# Review of a nanobody against an actinomycete carrier domain-containing protein

The nanobody covered a largely helical surface of its target, a carrier domain-containing protein from Actinomycetes. Valine, isoleucine and phenylalanine side chains formed a hydrophobic patch there, accompanied by arginines, a serine and an aspartate.

Target sequence, possibly one domain of the protein: MTELPSTELPSTTATGTDLDGDPVEVVEAVWARALDMETIDPDDGFFDLGATSTMIVDVVRVLRGRWPDLRIVDVFAHATVRQLAAFLGDG

Starting nanobody (VHH): QLQLVESGGGLVQAGGSLRLSCTASGSPGDAGWFRQGPGKEREFVAYISESDGGTYYADSVKGRFTISRDNAKNTLYLQMNSLKSEDTAVYYCAAFREVYGDLFLVWGKGTRVTVSS

Modelled complex:
Amino acid sequence: MTELPSTELPSTTATGTDLDGDPVEVVEAVWARALDMETIDPDDGFFDLGATSTMIVDVVRVLRGRWPDLRIVDVFAHATVRQLAAFLGDG
Amino acid sequence: QLQLVESGGGLVQAGGSLRLSCTASGSPGDAGWFRQGPGKEREFVAYISESDGGTYYADSVKGRFTISRDNAKNTLYLQMNSLKSEDTAVYYCAAFREVYGDLFLVWGKGTRVTVSS
């Protein structure tokens, strides 16, 4: 969906089941769905794979279902599946 | 309502430079530049974090483009050097707003950059 901002919430039907696994697997699945890919190499950059601004917002909204403090800047700072999963699993 | 107005686009020869500006009607928060080439979706170009001033770039522009901001003027800049024909696009300023826990994008109108060979 490339419509104008914020009328669609991607996670309204995904109430925790896709979010309960290992962070690497969860982050990969969420991003793969947003990018319409079967899988993502954990070391490939989201933006090299074609992530759009709408995809970033949607992914952050979905991942906030488990990590409510996730910020947009965190995705830019940790721009691969491996990097973002390590950031989210910290502790 | 936050409004964003881009300027500085135009026609430039390959290898040349151009500086884009984005003036916001209030503090834009986290902000960045995106671009849309012909027949493409908007793609990320550069992002600057309000909290720590960190900057982030698409690989295709690293080393050539520099994002900066002047918080006193609510203005975001994109310095574009060593321009290539593939940089031809409409360039959009974007602000990432959080309101009551919800994330919103605010877009400018865009400014056109054409790089001739």

Numbering is sequential along each chain and follows no antibody scheme. Initially, binder F44, Y47, S49 and Y56 together covered target F47, I72, V73, F76 and A77. In and around the binder's CDR3 loop, F96, L103, L105 and W107 lay across target S53, V57, V60, R64 and I72, while E98 formed a salt bridge with target R64. Binder F34 also touched target S53, and binder D59 sat near the like-charged target D48.

All structures here, and every gain, loss or tie, were estimated by computation rather than measured.

## F96K

The F96K substitution, at the base of CDR3, was predicted to bind more weakly than the starting design. The phenylalanine had rested against target V57 and I72, whereas the lysine mutant could not be placed reliably. A positive charge may be unwelcome among these hydrophobic residues and near target R71.

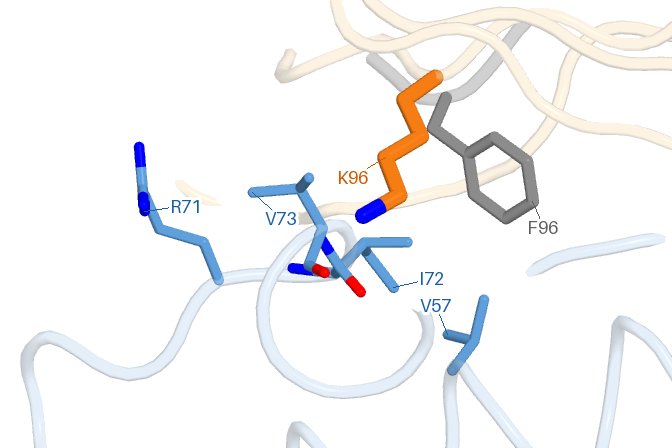
F96K laid onto the earlier pose, with the old side chain gray, the new one orange, and target V57, R71, I72 and V73 blue. Dashes in these pictures mark polar contacts in a single prediction; the text goes by what most predictions agree on, which may be fewer bonds.

## Y47R

In the binder's framework, Y47R underperformed the starting design in silico. The tyrosine had covered target I72, V73 and F76, and no dependable binding geometry emerged with arginine. A flexible, charged side chain is probably a poor replacement for a flat ring on so nonpolar a surface.

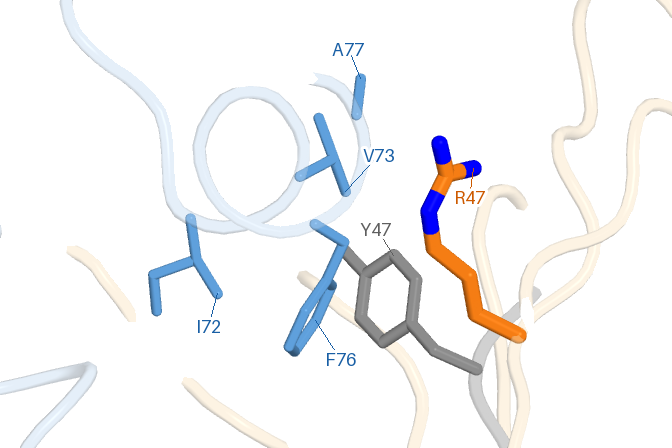
Y47R beside target I72, V73, F76 and A77.

## L103W

The calculation disfavored L103W, in CDR3, so the starting design remained the current lead. Leucine had nestled among target V60, R64 and I72, with a backbone hydrogen bond to target R61. The mutant's position on the target was uncertain, but the bulky indole plausibly needed more room than this site offered.

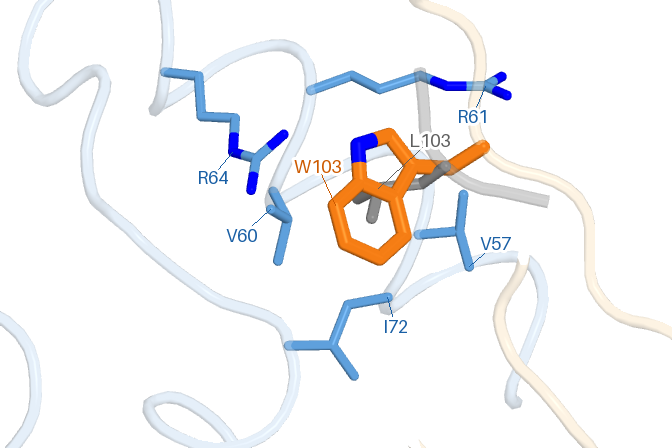
L103W with target V57, V60, R61, R64 and I72.

## Y56V

With Y56V, just past CDR2, predicted binding was about the same, and the substitution was not kept. Tyrosine had reached target V73, F76 and A77, while valine touched only A77. Elsewhere, binder F34 met target F76, binder D52 formed a salt bridge with target R71, and binder D59 was no longer close to target D48. These adjustments may have offset the loss of the ring.

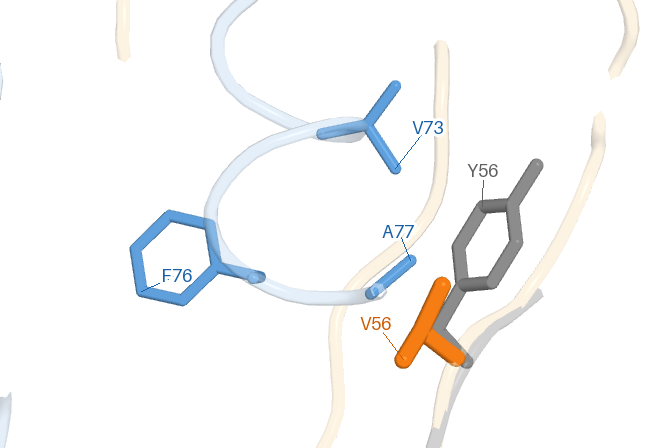
Y56V near target V73, F76 and A77, with the old binder laid onto the new pose.

## F96E

The F96E mutant was predicted to bind more tightly and became the current lead. Glutamate gave up the phenylalanine's contact with target V57, but stayed against target I72 and hydrogen-bonded to its backbone. I72 lies where a loop enters a helix, and the free backbone NH groups at such places are good partners for a carboxylate, which may explain the gain.

Binder D30 also reached target V73, and binder D102 formed a salt bridge with target R61. Binder L105 exchanged target S53 for I72, while binder S49 lost target V73.

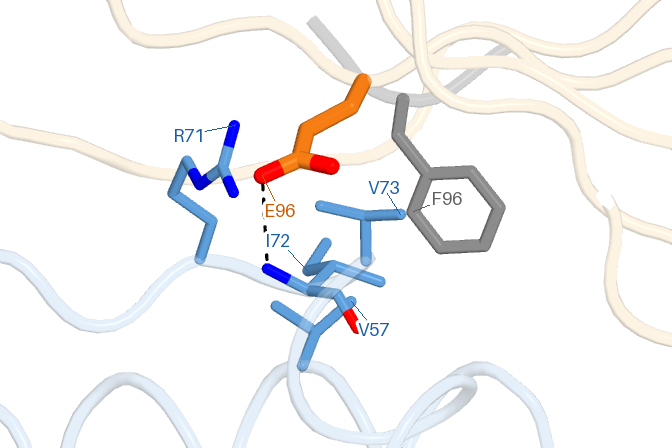
F96E among target V57, R71, I72 and V73.

## E96Q

The modelled interface deteriorated with E96Q, and glutamate was retained. Glutamine preserved both the packing against target I72 and the hydrogen bond to its backbone. However, binder D30 lost target V73, and the salt bridge from binder D102 to target R61 disappeared. Since the side chains are so similar in shape, the negative charge itself seemed to matter.

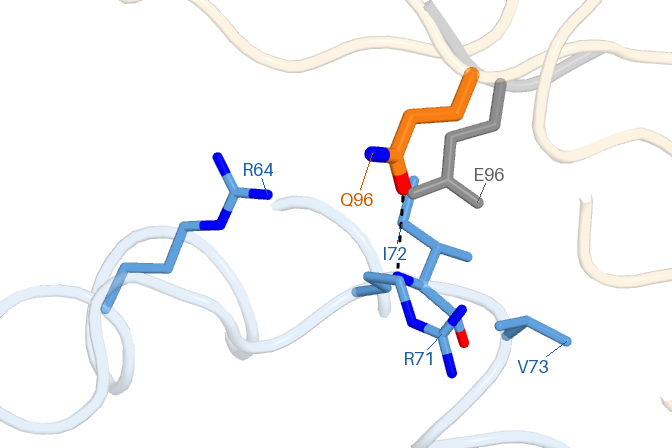
E96Q alongside target R64, R71, I72 and V73.

## L103P

L103P outperformed the current lead in silico and was carried forward with F96E. In that lead, leucine had touched target V60 and I72. Proline kept these contacts and the backbone hydrogen bond to target R61, and also lay against R61 and R64.

Binder G101 gained a backbone hydrogen bond to target R64, although binder Y56 lost target V73 and binder D102 lost its salt bridge to target R61. Proline restricts the backbone, so it may have held CDR3 in a shape that suited the target helix.

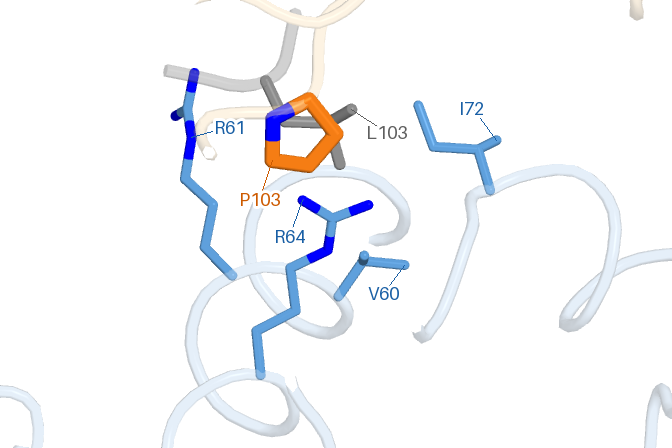
L103P against target V60, R61, R64 and I72.

## E96G

Removing the side chain with E96G was strongly disfavored by the calculation. In the current lead, the glutamate contacted target R71 and I72 and hydrogen-bonded to the backbone of I72 and V73. The glycine mutant had no well-defined bound arrangement, consistent with the loss of an anchor and perhaps a looser CDR3 base.

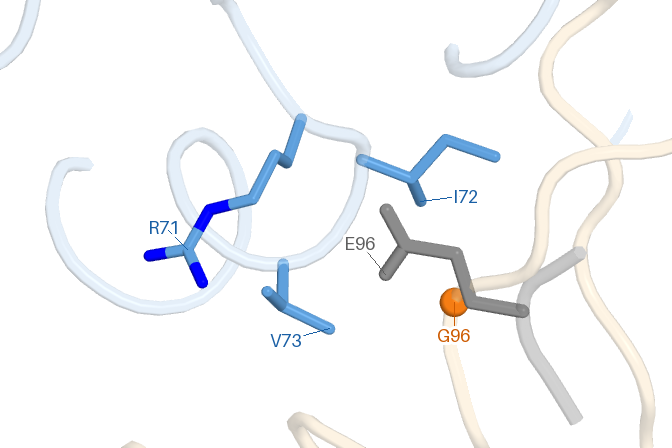
E96G next to target R71, I72 and V73.

## Y47F

Y47F left the modelled interface essentially unchanged, and the current lead kept its tyrosine. Either ring lay against target V73 and F76. The hydroxyl therefore appeared dispensable, with the aromatic ring probably doing the useful work.

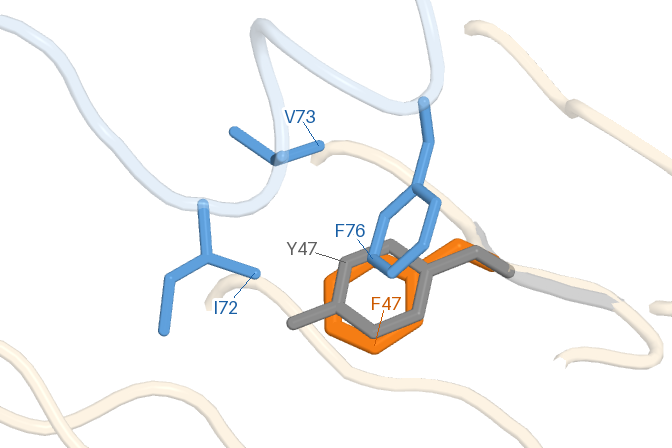
Binder Y47F facing target I72, V73 and F76.

## D30E

The D30E mutant, altered in CDR1, was predicted to bind far more weakly than the current lead. Aspartate and glutamate each formed a salt bridge with target R71 and touched target V73. The contacts did not explain why an extra methylene group was so costly.

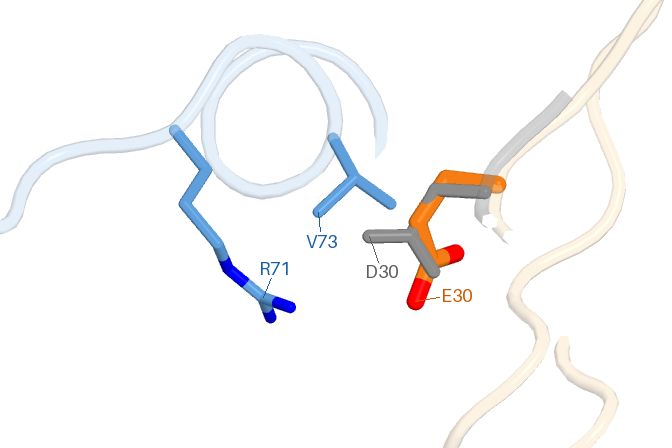
D30E with target R71 and V73.

## P103D

With P103D, the modelled interface deteriorated sharply. Proline had fitted against target V60, R61, R64 and I72, but aspartate engaged only R64, through packing and a salt bridge. Binder E98 lost its own salt bridge to that arginine, and binder F34 lost target F76. The new charge pair apparently just displaced an existing one, at the price of nonpolar contact and the backbone hydrogen bond to target R61.

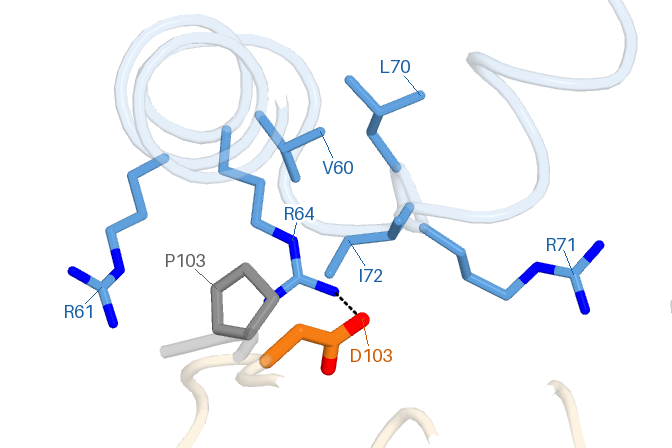
P103D amid target V60, R61, R64, L70, R71 and I72.

## E96I

E96I underperformed the current lead in silico by a wide margin. Isoleucine made hydrophobic contact with target I72, V73 and F76, but could not reproduce the glutamate's hydrogen bonds to the target backbone. Binder D30 lost its salt bridge to target R71, and binder P103 and L105 lost target V60 and I72, respectively. Nonpolar packing seemed unable to replace the polar anchor.

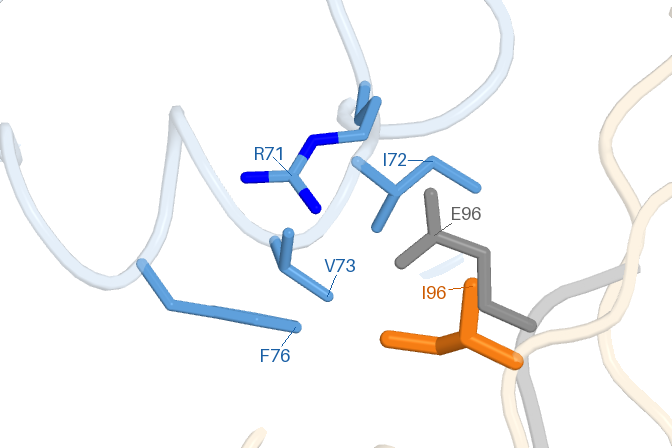
E96I beside target R71, I72, V73 and F76.

## D102E

The calculation was indifferent to D102E, in CDR3, and aspartate stayed. It had only grazed target R61 and R64, whereas the longer glutamate formed a salt bridge with R61. Such a pairing may earn little once the costs of shedding water and ordering flexible side chains are paid.

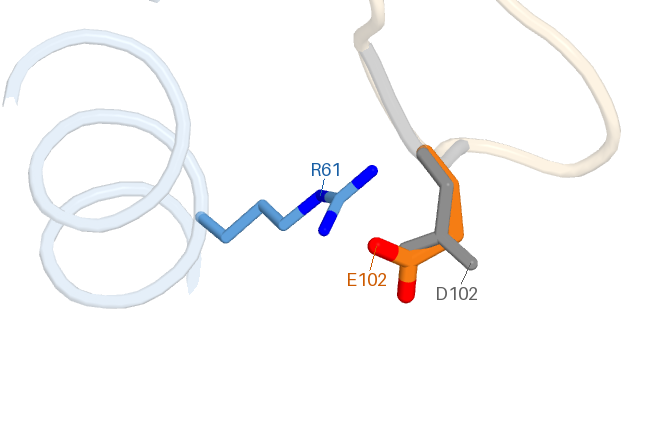
D102E and target R61.

## Y47R revisited

Made this time in the F96E/L103P lead, Y47R was predicted to bind much more weakly. Tyrosine had lain against target V73 and F76, and the arginine mutant again lacked a trustworthy placement. The changes in CDR3 had apparently not relieved the need for a ring at this framework position.

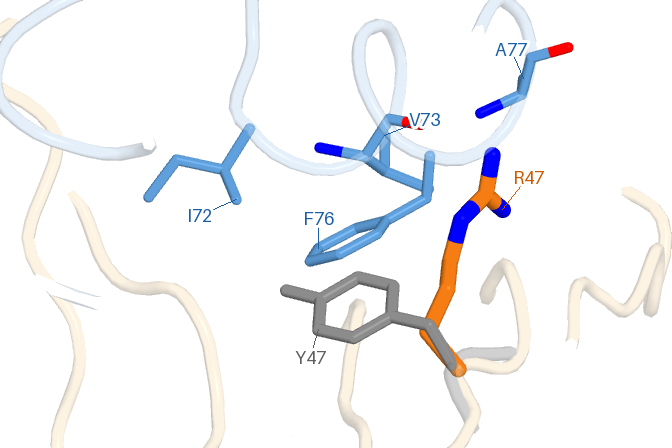
Y47R laid onto the earlier pose, with target I72, V73, F76 and A77.

## D30N

The modelled interface improved with D30N, which joined F96E and L103P in the current lead. Asparagine kept the contact with target V73 but gave up the salt bridge to target R71, while binder D102 regained its salt bridge to target R61. A short, neutral side chain may sit more comfortably beside the valine. That would fit asparagine faring better than either acid, though it remains an inference.

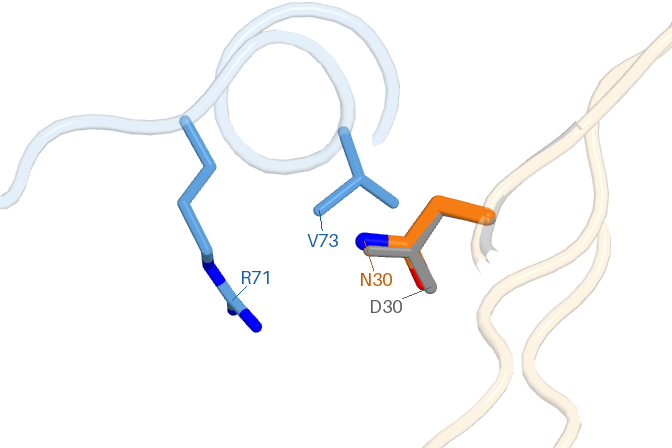
D30N near target R71 and V73.

## P28L

P28L, in CDR1, performed on a par with the current lead in silico and was not adopted. Neither proline nor leucine made a lasting contact with the target, which probably explains the tolerance.

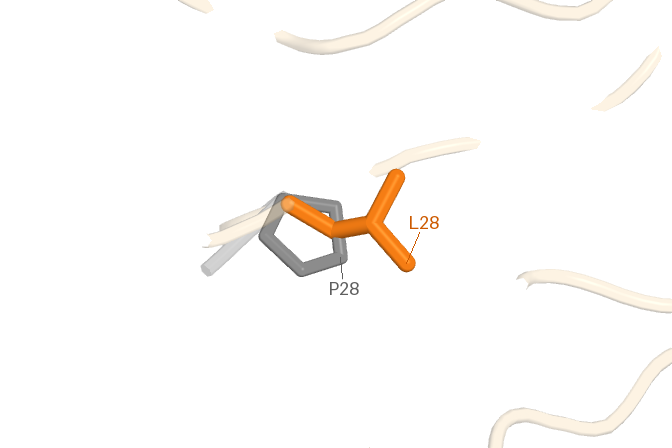
P28L, with no target residue near enough to be drawn.

## Y47D

The calculation heavily disfavored Y47D. The tyrosine had still been covering target V73 and F76, and no convincing complex was obtained with aspartate. Charges of both signs had now fared poorly where phenylalanine was tolerated, pointing to a need for hydrophobic cover.

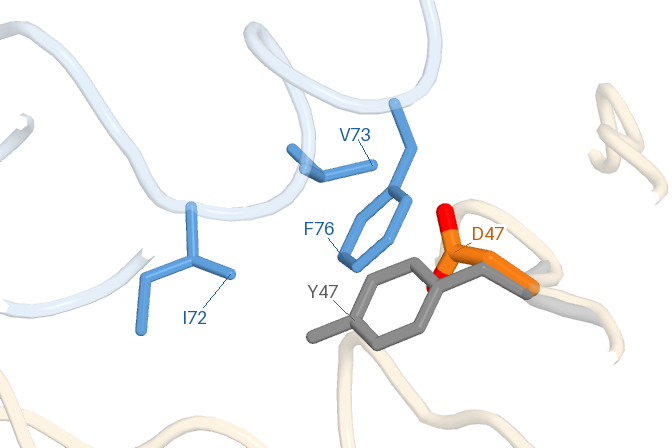
Y47D superimposed on the earlier pose, with target I72, V73 and F76.

## Y56L

The Y56L mutant was predicted to bind far more weakly, so tyrosine stayed. Its ring had rested on target F76 and A77, while leucine merely brushed A77. Binder E96 gained contact with target R71.

Lost packing may have contributed, but it cannot be the whole explanation, because valine had been tolerated here. That substitution was made in the starting design and came with other contact changes, so either the background or the side-chain shape could account for the difference.

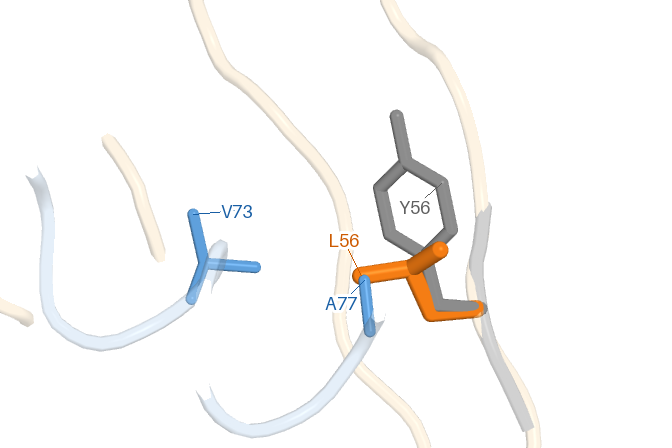
Y56L near target V73 and A77, with the old binder laid onto the new pose.

## D30N/F96E/L103P

The best design overall carried D30N/F96E/L103P. It was predicted to bind far more tightly than the starting nanobody, and its interface was modelled with confidence.

Final sequence: QLQLVESGGGLVQAGGSLRLSCTASGSPGNAGWFRQGPGKEREFVAYISESDGGTYYADSVKGRFTISRDNAKNTLYLQMNSLKSEDTAVYYCAAEREVYGDPFLVWGKGTRVTVSS

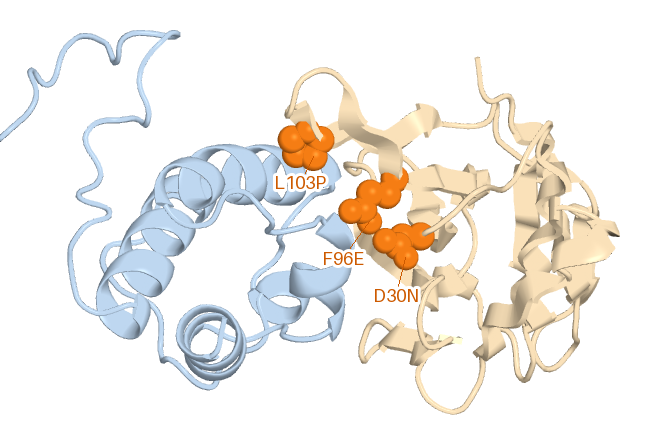
The final complex, with the target pale blue, the binder pale orange, and the side chains that differ from the start as orange spheres.

## What the predictions favor on this target

Binder positions 96, 103 and 47 gave the clearest picture of what carried the modelled interface. At 96, the predictions favored glutamate, hydrogen-bonded to the backbone of target I72 and V73, over the amide, hydrophobic, basic and glycine alternatives tried. At 103, they favored a compact, nonpolar proline against target V60, R61, R64 and I72, with leucine less effective and tryptophan and aspartate best avoided. At 47, they favored tyrosine or phenylalanine over target V73 and F76, and disfavored either charge.

At binder position 30, asparagine beside target V73 was preferred to aspartate, and glutamate was strongly disfavored. Tyrosine was the safest choice at binder position 56, over target F76 and A77, although the evidence on smaller residues was mixed. Binder positions 28 and 102 each tolerated the one alternative tried.

The final model also placed binder F34, F44, L105 and W107 across target F47, S53, V57, I72 and F76, and paired binder E98 with target R64. These binder positions were never varied, so their preferences remain unknown. Salt bridges to the target's arginines were an unreliable guide, since mutants that added one could be neutral or much worse in silico. Overall, the predictions favored close-fitting nonpolar cover of the hydrophobic patch, with a carboxylate placed where the target backbone could bond to it.